# Swapping side chains on a minibinder for prephenate dehydratase

Our target is prephenate dehydratase from Leifsonia xyli subsp. xyli.

Target sequence: MELHNTVEDAVAALDNPGEAVMACAAYPALHNVVFQNLGTLTIVDAFLMPTHSMISATRPGTDPDDIVTYAAHPAPQSLVPKSAQWTPSTSKSQAASDCAEGRTDACITTSAAAERYGLVTIEDHGPVDMPFTLHAAPSSRHN

Starting binder: MTLREILMVLEAVQRAKNPAALAEKLVRKGMITPALAASLLRLIEQARERGLDSPEDYAIKFNPEENLREAGDNDGFDPDELAELANQ

The two are predicted to dock like this:
Amino acid sequence: MELHNTVEDAVAALDNPGEAVMACAAYPALHNVVFQNLGTLTIVDAFLMPTHSMISATRPGTDPDDIVTYAAHPAPQSLVPKSAQWTPSTSKSQAASDCAEGRTDACITTSAAAERYGLVTIEDHGPVDMPFTLHAAPSSRHN
Amino acid sequence: MTLREILMVLEAVQRAKNPAALAEKLVRKGMITPALAASLLRLIEQARERGLDSPEDYAIKFNPEENLREAGDNDGFDPDELAELANQ
């Protein structure tokens, strides 16, 4: 198994027709990967998996009234309060780092990332069932 | 094991408070092979180093022949038991 930061990088790393890429439907604009690779890749399987809890978190000792900015990856962006200012982050873990280092007042992240950076939970949104898709050559032999 | 089942194990092990301890328990229960456990833990460590804490945060390229060889013909996989252990 090879880990890639992006679905596009994993697709670019495909070297033979027997290889496949696993992706999550929460990946921004995943449909572009499908349409950019028509004839070479197709979705050959899909299933639901629970993800880590999405949480709102802040640094210990933060006054709730001082929270103006939230770091969040675009995928869970809608969990940012409408009254707050969204600051985009490149990942859920980066969102936790941005908050921990003081670049924002709060973040939307995973419970694992919040724990790693010593953040405290404001609100736990719970785990989220997300579709995952397997992408392979249309004539992939089992085959 | 199927690729789907391998990814179910990956998600559960990555989410665990102690991924190595859960992987060892799964091996002991005959649910996964030692080779698959080692591959999953290497991938989880690489993901942690990059700040990618959950499978939805990254993409995985599979070589099915290598991955299915590591997984073997393991009949001991039980998705209900995996879910119970992952929620401890």

Every structure and every verdict on binding here is a prediction from a computed interface, not a measurement.

## L40M+D53P

We begin with binder L40, in helix 3, which touches target M1, and binder D53, a loop residue salt-bridged to target R116. Compared with the parent, meaning the best design so far, the modelled interface deteriorates. Methionine still reaches M1, but proline trades the salt bridge for a backbone hydrogen bond to target H52. Binder D57 also loses its bridge to target K92. Lost charge pairing may be the cost, though we cannot separate the swaps. The parent stays.

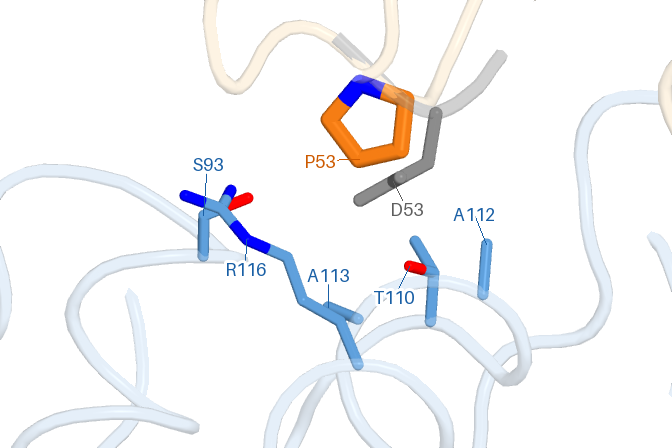
D53P near target T110 and R116, with the old side chain gray, the new one orange and target residues blue. In every panel, a dashed line is a polar contact in that particular model; only those that persist from model to model count as bonds in the text.

## R4Y

In helix 1, binder R4 rests against target F47. What does tyrosine do here? It is predicted to be neutral, so we keep arginine. The ring holds the F47 contact and the residue gains a hydrogen bond to the backbone of target L48, while binder I6 slips off target M1, perhaps cancelling the gain.

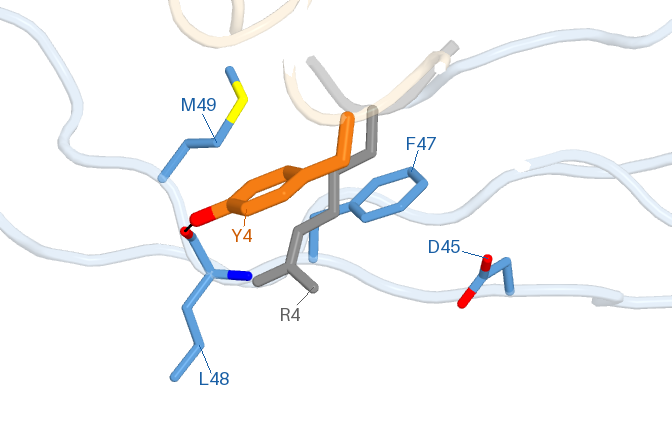
R4Y beside target D45, F47 and L48.

## L7A

One turn along, binder L7 meets target M22 and F47, and we shorten it to alanine. The predicted effect is positive, and this mutant becomes the parent. Alanine keeps both partners and adds target M49, while binder A47 and I60 now reach target L3. A smaller side chain probably lets the helix settle more snugly on this hydrophobic patch.

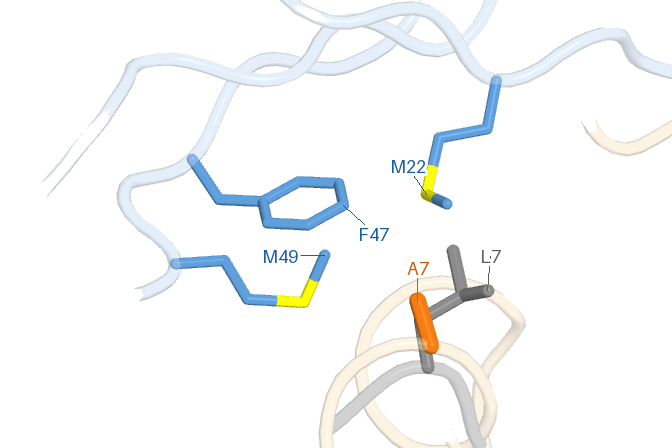
L7A among target M22, F47 and M49.

## E45A

Binder E45 sits in helix 3 with no steady target contact. With alanine there, the modelled interface is essentially unchanged. The new residue finds no partner either, which likely explains the indifference. We leave the swap behind.

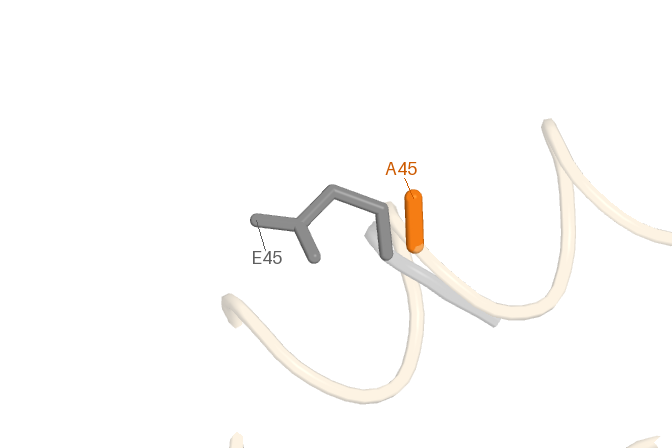
E45A, with no target residue near enough to draw.

## I60V+P64R

Binder I60, on the strand, touches target M1, L3 and M22 and pairs with the M22 backbone. Binder P64, in helix 4, lies against target G18 and E19. The pair of swaps is predicted to be neutral, and the parent stands. Valine retains only M22, while arginine hydrogen-bonds to the G18 backbone and to target N143. A loss and a gain may be offsetting each other.

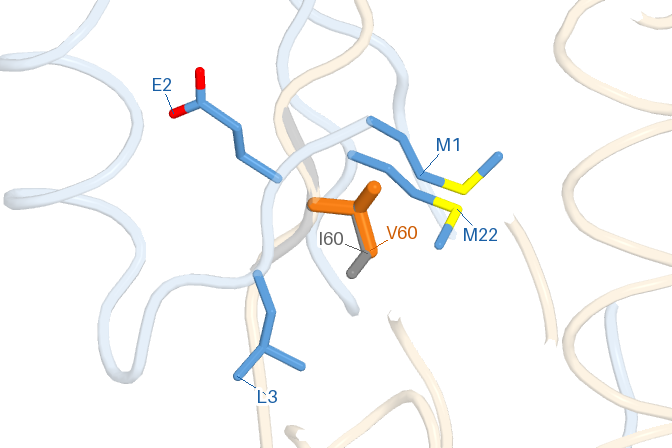
I60V near target M1, L3 and M22.

## E56R+K61W

Now for two charged positions. Binder E56, in the loop, touches target C24 and T51 and forms a salt bridge with K92. Binder K61, on the strand, bridges to target E2 and E19 and lies along A13 and L14. The predicted effect is strongly negative, and we discard the mutant. Arginine puts a positive charge beside K92. Tryptophan keeps the packing and hydrogen-bonds to E19, but cannot form salt bridges. Either electrostatic change could contribute.

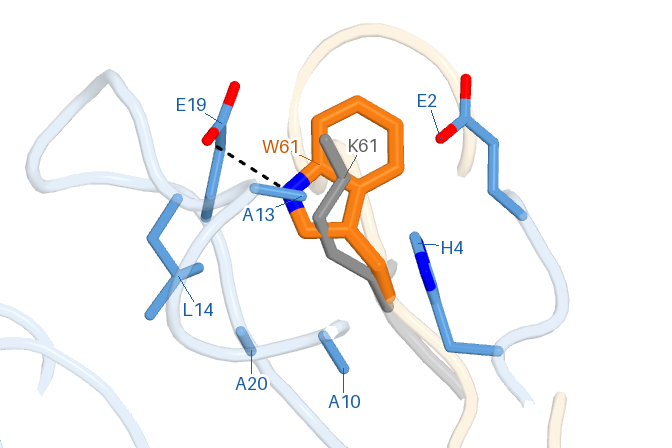
K61W among target E2, A13, L14 and E19.

## E56S

We return to binder E56 and its bridge to target K92, this time with serine alone. The swap is predicted to be neutral and is not kept. Serine hydrogen-bonds to K92 and touches target C24 and F132. So the negative charge seems dispensable when a polar group can still engage the lysine.

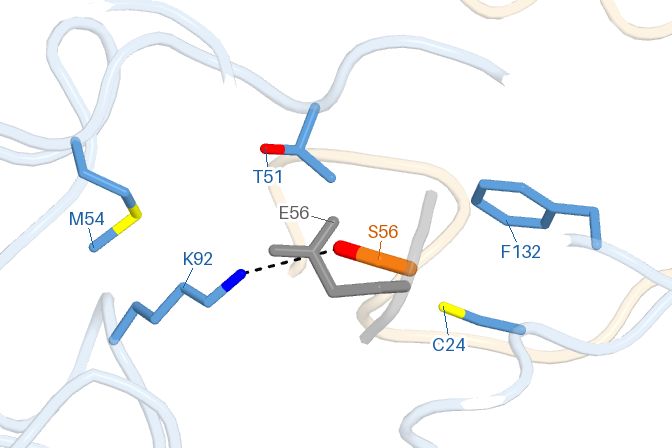
E56S near target C24, K92 and F132.

## A7M+L52W

Binder A7 contacts target M22, F47 and M49, and binder L52, in the loop, touches target N5. We enlarge both. The modelled interface deteriorates, so the parent remains. Methionine finds the same partners as alanine, and tryptophan spreads over target L3, H4 and N5, but binder R50 loses its hydrogen bond to N5. Crowding is plausible and would fit the earlier leucine result, though either swap could be responsible.

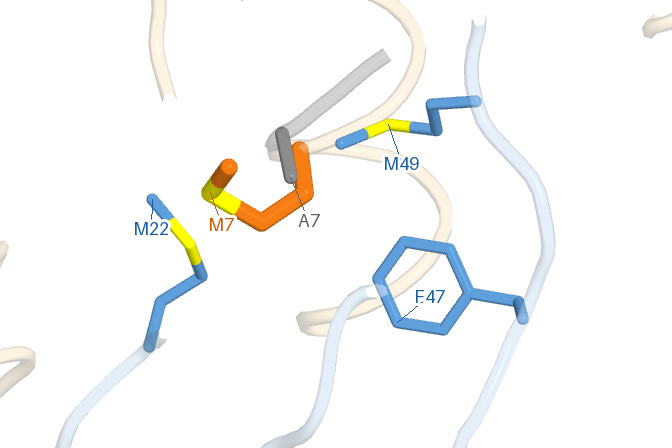
A7M against target M22, F47 and M49.

## Q14N+A47D

Here binder Q14, in helix 1, touches target H52, and binder A47, in helix 3, touches target L3. This combination is predicted to be deleterious, and we drop it. The shorter asparagine only grazes H52, and binder D53 and S54 lose their hydrogen bonds to that residue. Aspartate, meanwhile, sets a charge against the hydrophobic L3. Both changes could carry a cost.

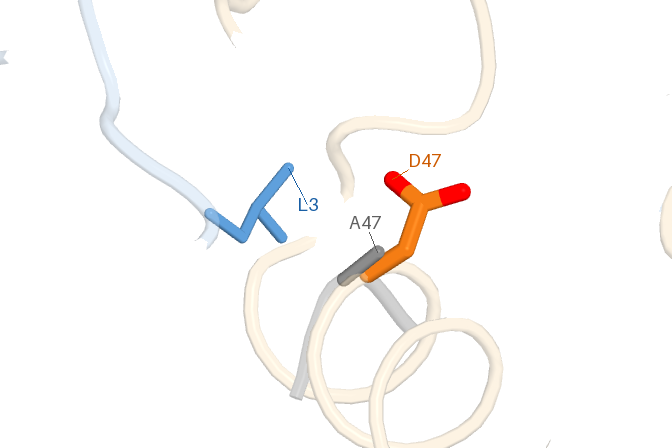
A47D next to target L3.

## D57M+F62T

Binder D57, in the loop, pairs its charge with target K92. Binder F62, on the strand, contacts target M1 and L134 and bonds to the A20 backbone. With both swapped, the modelled interface deteriorates sharply, and neither is retained. Methionine leaves K92 for target H73 and S91. Threonine keeps the backbone pairing but loses the ring's hydrophobic contacts. The damage may come from the salt bridge, the packing or both.

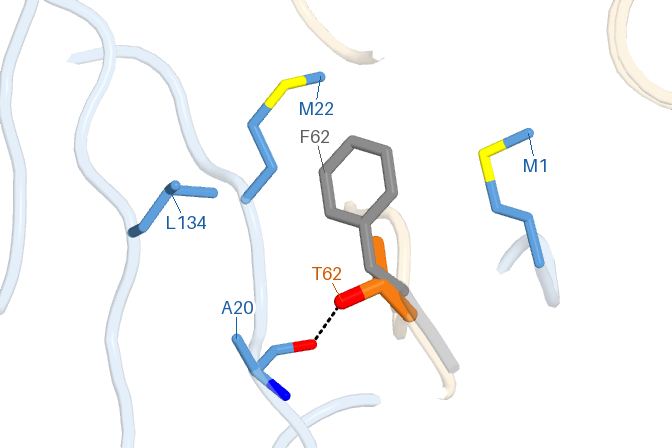
F62T near target M1, A20 and L134.

## R50K

In helix 3, binder R50 touches target L3 and hydrogen-bonds to its backbone and to target N5. Lysine is predicted to make no real difference, so arginine stays. The bond to the L3 backbone goes, but the L3 packing and the N5 bond survive, and apparently they suffice.

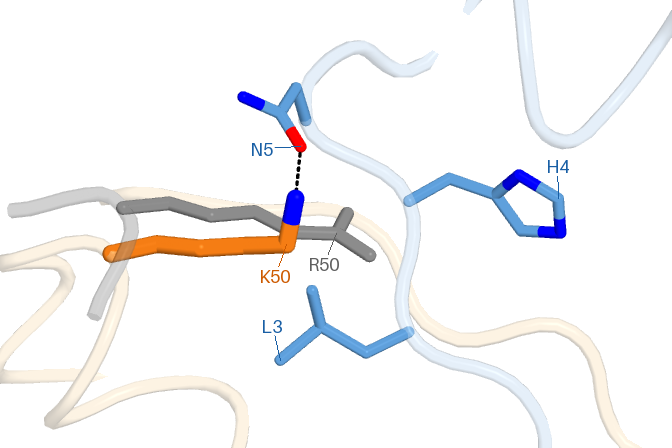
R50K beside target L3, H4 and N5.

## K61R

Back on the strand, binder K61 bridges to target E2 and E19, and we try arginine. The predicted effect is negligible, and the parent is unchanged. Arginine preserves the salt bridges, still touches target A13 and L14, and hydrogen-bonds to target H4. Either long, positive side chain seems to suit this acidic spot.

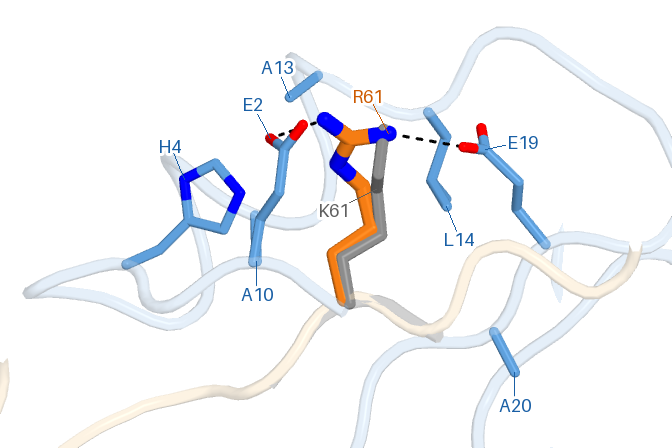
K61R among target E2, H4 and E19.

## G51P+A59R

Binder G51, in the loop, only brushes target S91 and S93. Binder A59, on the strand, touches target V7 and pairs with the H4 backbone. These swaps are predicted to be strongly deleterious, and we set them aside. Proline gains no contacts, while arginine keeps the pairing and extends across target H4, T6 and Y27. The contacts alone do not explain so large a drop. Proline may strain the loop, or arginine may crowd the strand.

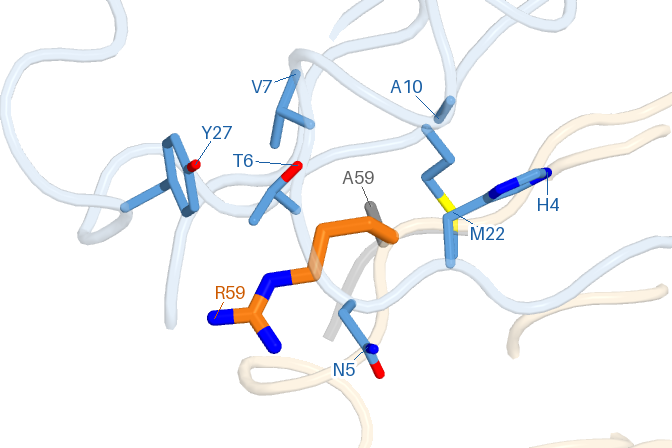
A59R near target H4, T6, V7 and Y27.

## L40S

What about serine at binder L40, which leans on target M1? The modelled interface holds about level, and we stay with leucine. Serine hardly reaches M1, and helix 1 rearranges its contacts, with binder A7 leaving target M22 and M49 and binder E11 picking up M22. The leucine contact appears not to be essential.

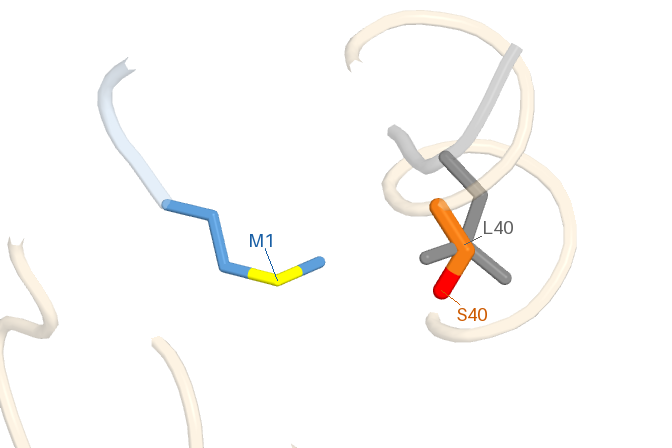
L40S beside target M1.

## E11N+P64V

Binder E11, in helix 1, lies against target M49 and P50, and binder P64 against target G18 and E19. The modelled interface improves, giving us a new parent. Asparagine keeps M49 and hydrogen-bonds to the P50 backbone. Valine keeps proline's partners and adds a backbone hydrogen bond to G18, plausibly because it has the amide hydrogen proline lacks. But arginine made that bond too, in a neutral mutant, so we cannot credit either swap alone.

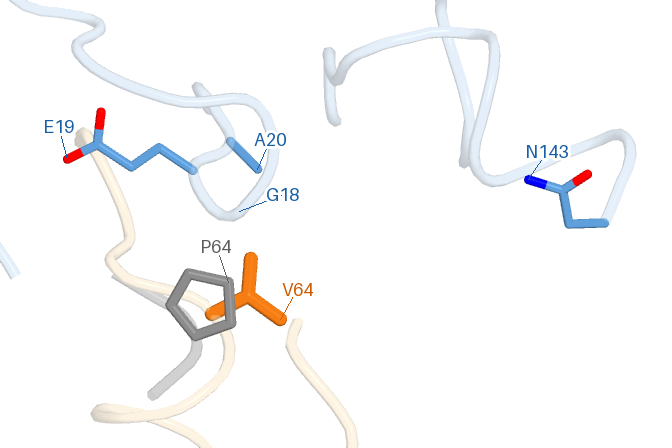
P64V near target G18, E19 and A20.

## V64I

Binder V64 now bonds to the target G18 backbone and touches G18 and E19. Isoleucine is predicted to be neutral, so valine carries forward. The larger side chain keeps these contacts and adds target A20, while the binder loop loses hydrogen bonds to target T110 and H52. Extra bulk here seems tolerated without being useful.

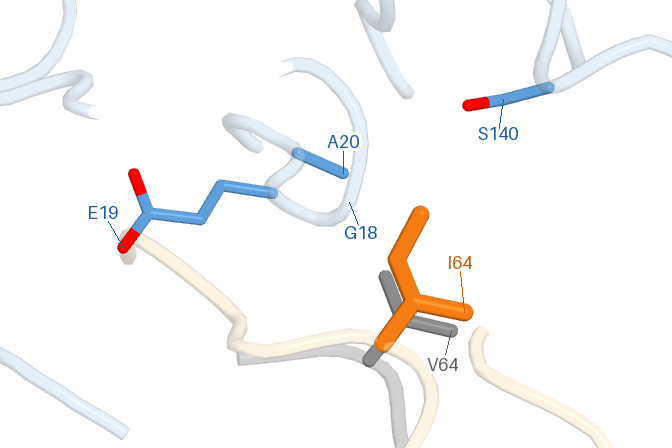
V64I near target G18, E19 and A20.

## R4E+F62L

In this parent, binder R4 forms a salt bridge with target D45 and touches F47, while binder F62 contacts target M1, A20 and L134. The predicted effect is strongly negative, and the parent stays. Glutamate keeps F47 but loses the bridge, its charge now matching that of D45. Leucine keeps M1 and the A20 backbone bond but no longer reaches L134. Both mutants lacking F62 fare far worse, which suggests the ring matters, although each carries another swap.

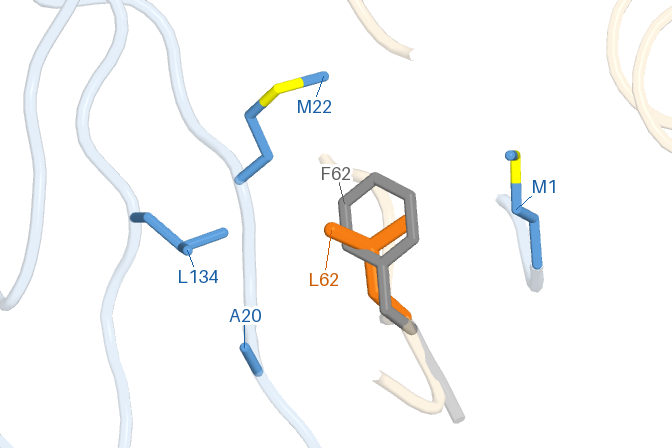
F62L near target M1, A20 and L134.

## What this target wants

The best design carries L7A+E11N+P64V, and its modelled interface is far better than the one we started with.

Final binder: MTLREIAMVLNAVQRAKNPAALAEKLVRKGMITPALAASLLRLIEQARERGLDSPEDYAIKFNVEENLREAGDNDGFDPDELAELANQ

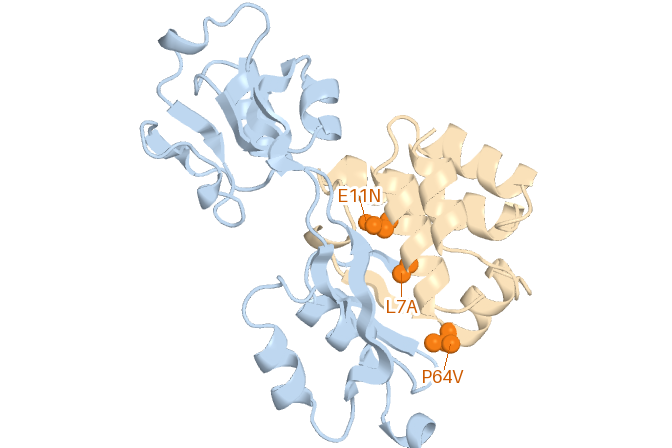
The final complex, with the target pale blue, the binder pale orange and the side chains that differ from the start as orange spheres.

The predictions favor a binder strand, positions 59 to 62, whose backbone pairs with target H4, M22, E2 and A20. Along it, they favor a small residue at 59, a branched hydrophobic one at 60, lysine or arginine at 61 facing target E2 and E19, and phenylalanine at 62 reaching target L134. Valine or isoleucine at 64 extends the backbone bonding to target G18.

On binder helix 1, the clearest single lesson is alanine at 7, against target M22, F47 and M49. Asparagine at 11 is favored together with valine at 64, and arginine at 4 complements target D45. In the binder loop, the predictions favor keeping D53 and D57 opposite target R116 and K92, with glutamate or serine at 56. Binder positions 40 and 45 look forgiving, and 50 accepts lysine.

What should we avoid? Mostly on the evidence of paired swaps, the predictions disfavor like charges facing target K92 or D45, a charge against target L3, and the loss of the charge at binder 61 or the ring at 62. They also argue against proline at binder 51 or 53, shortening Q14, and extra bulk at 7, 52 or 59.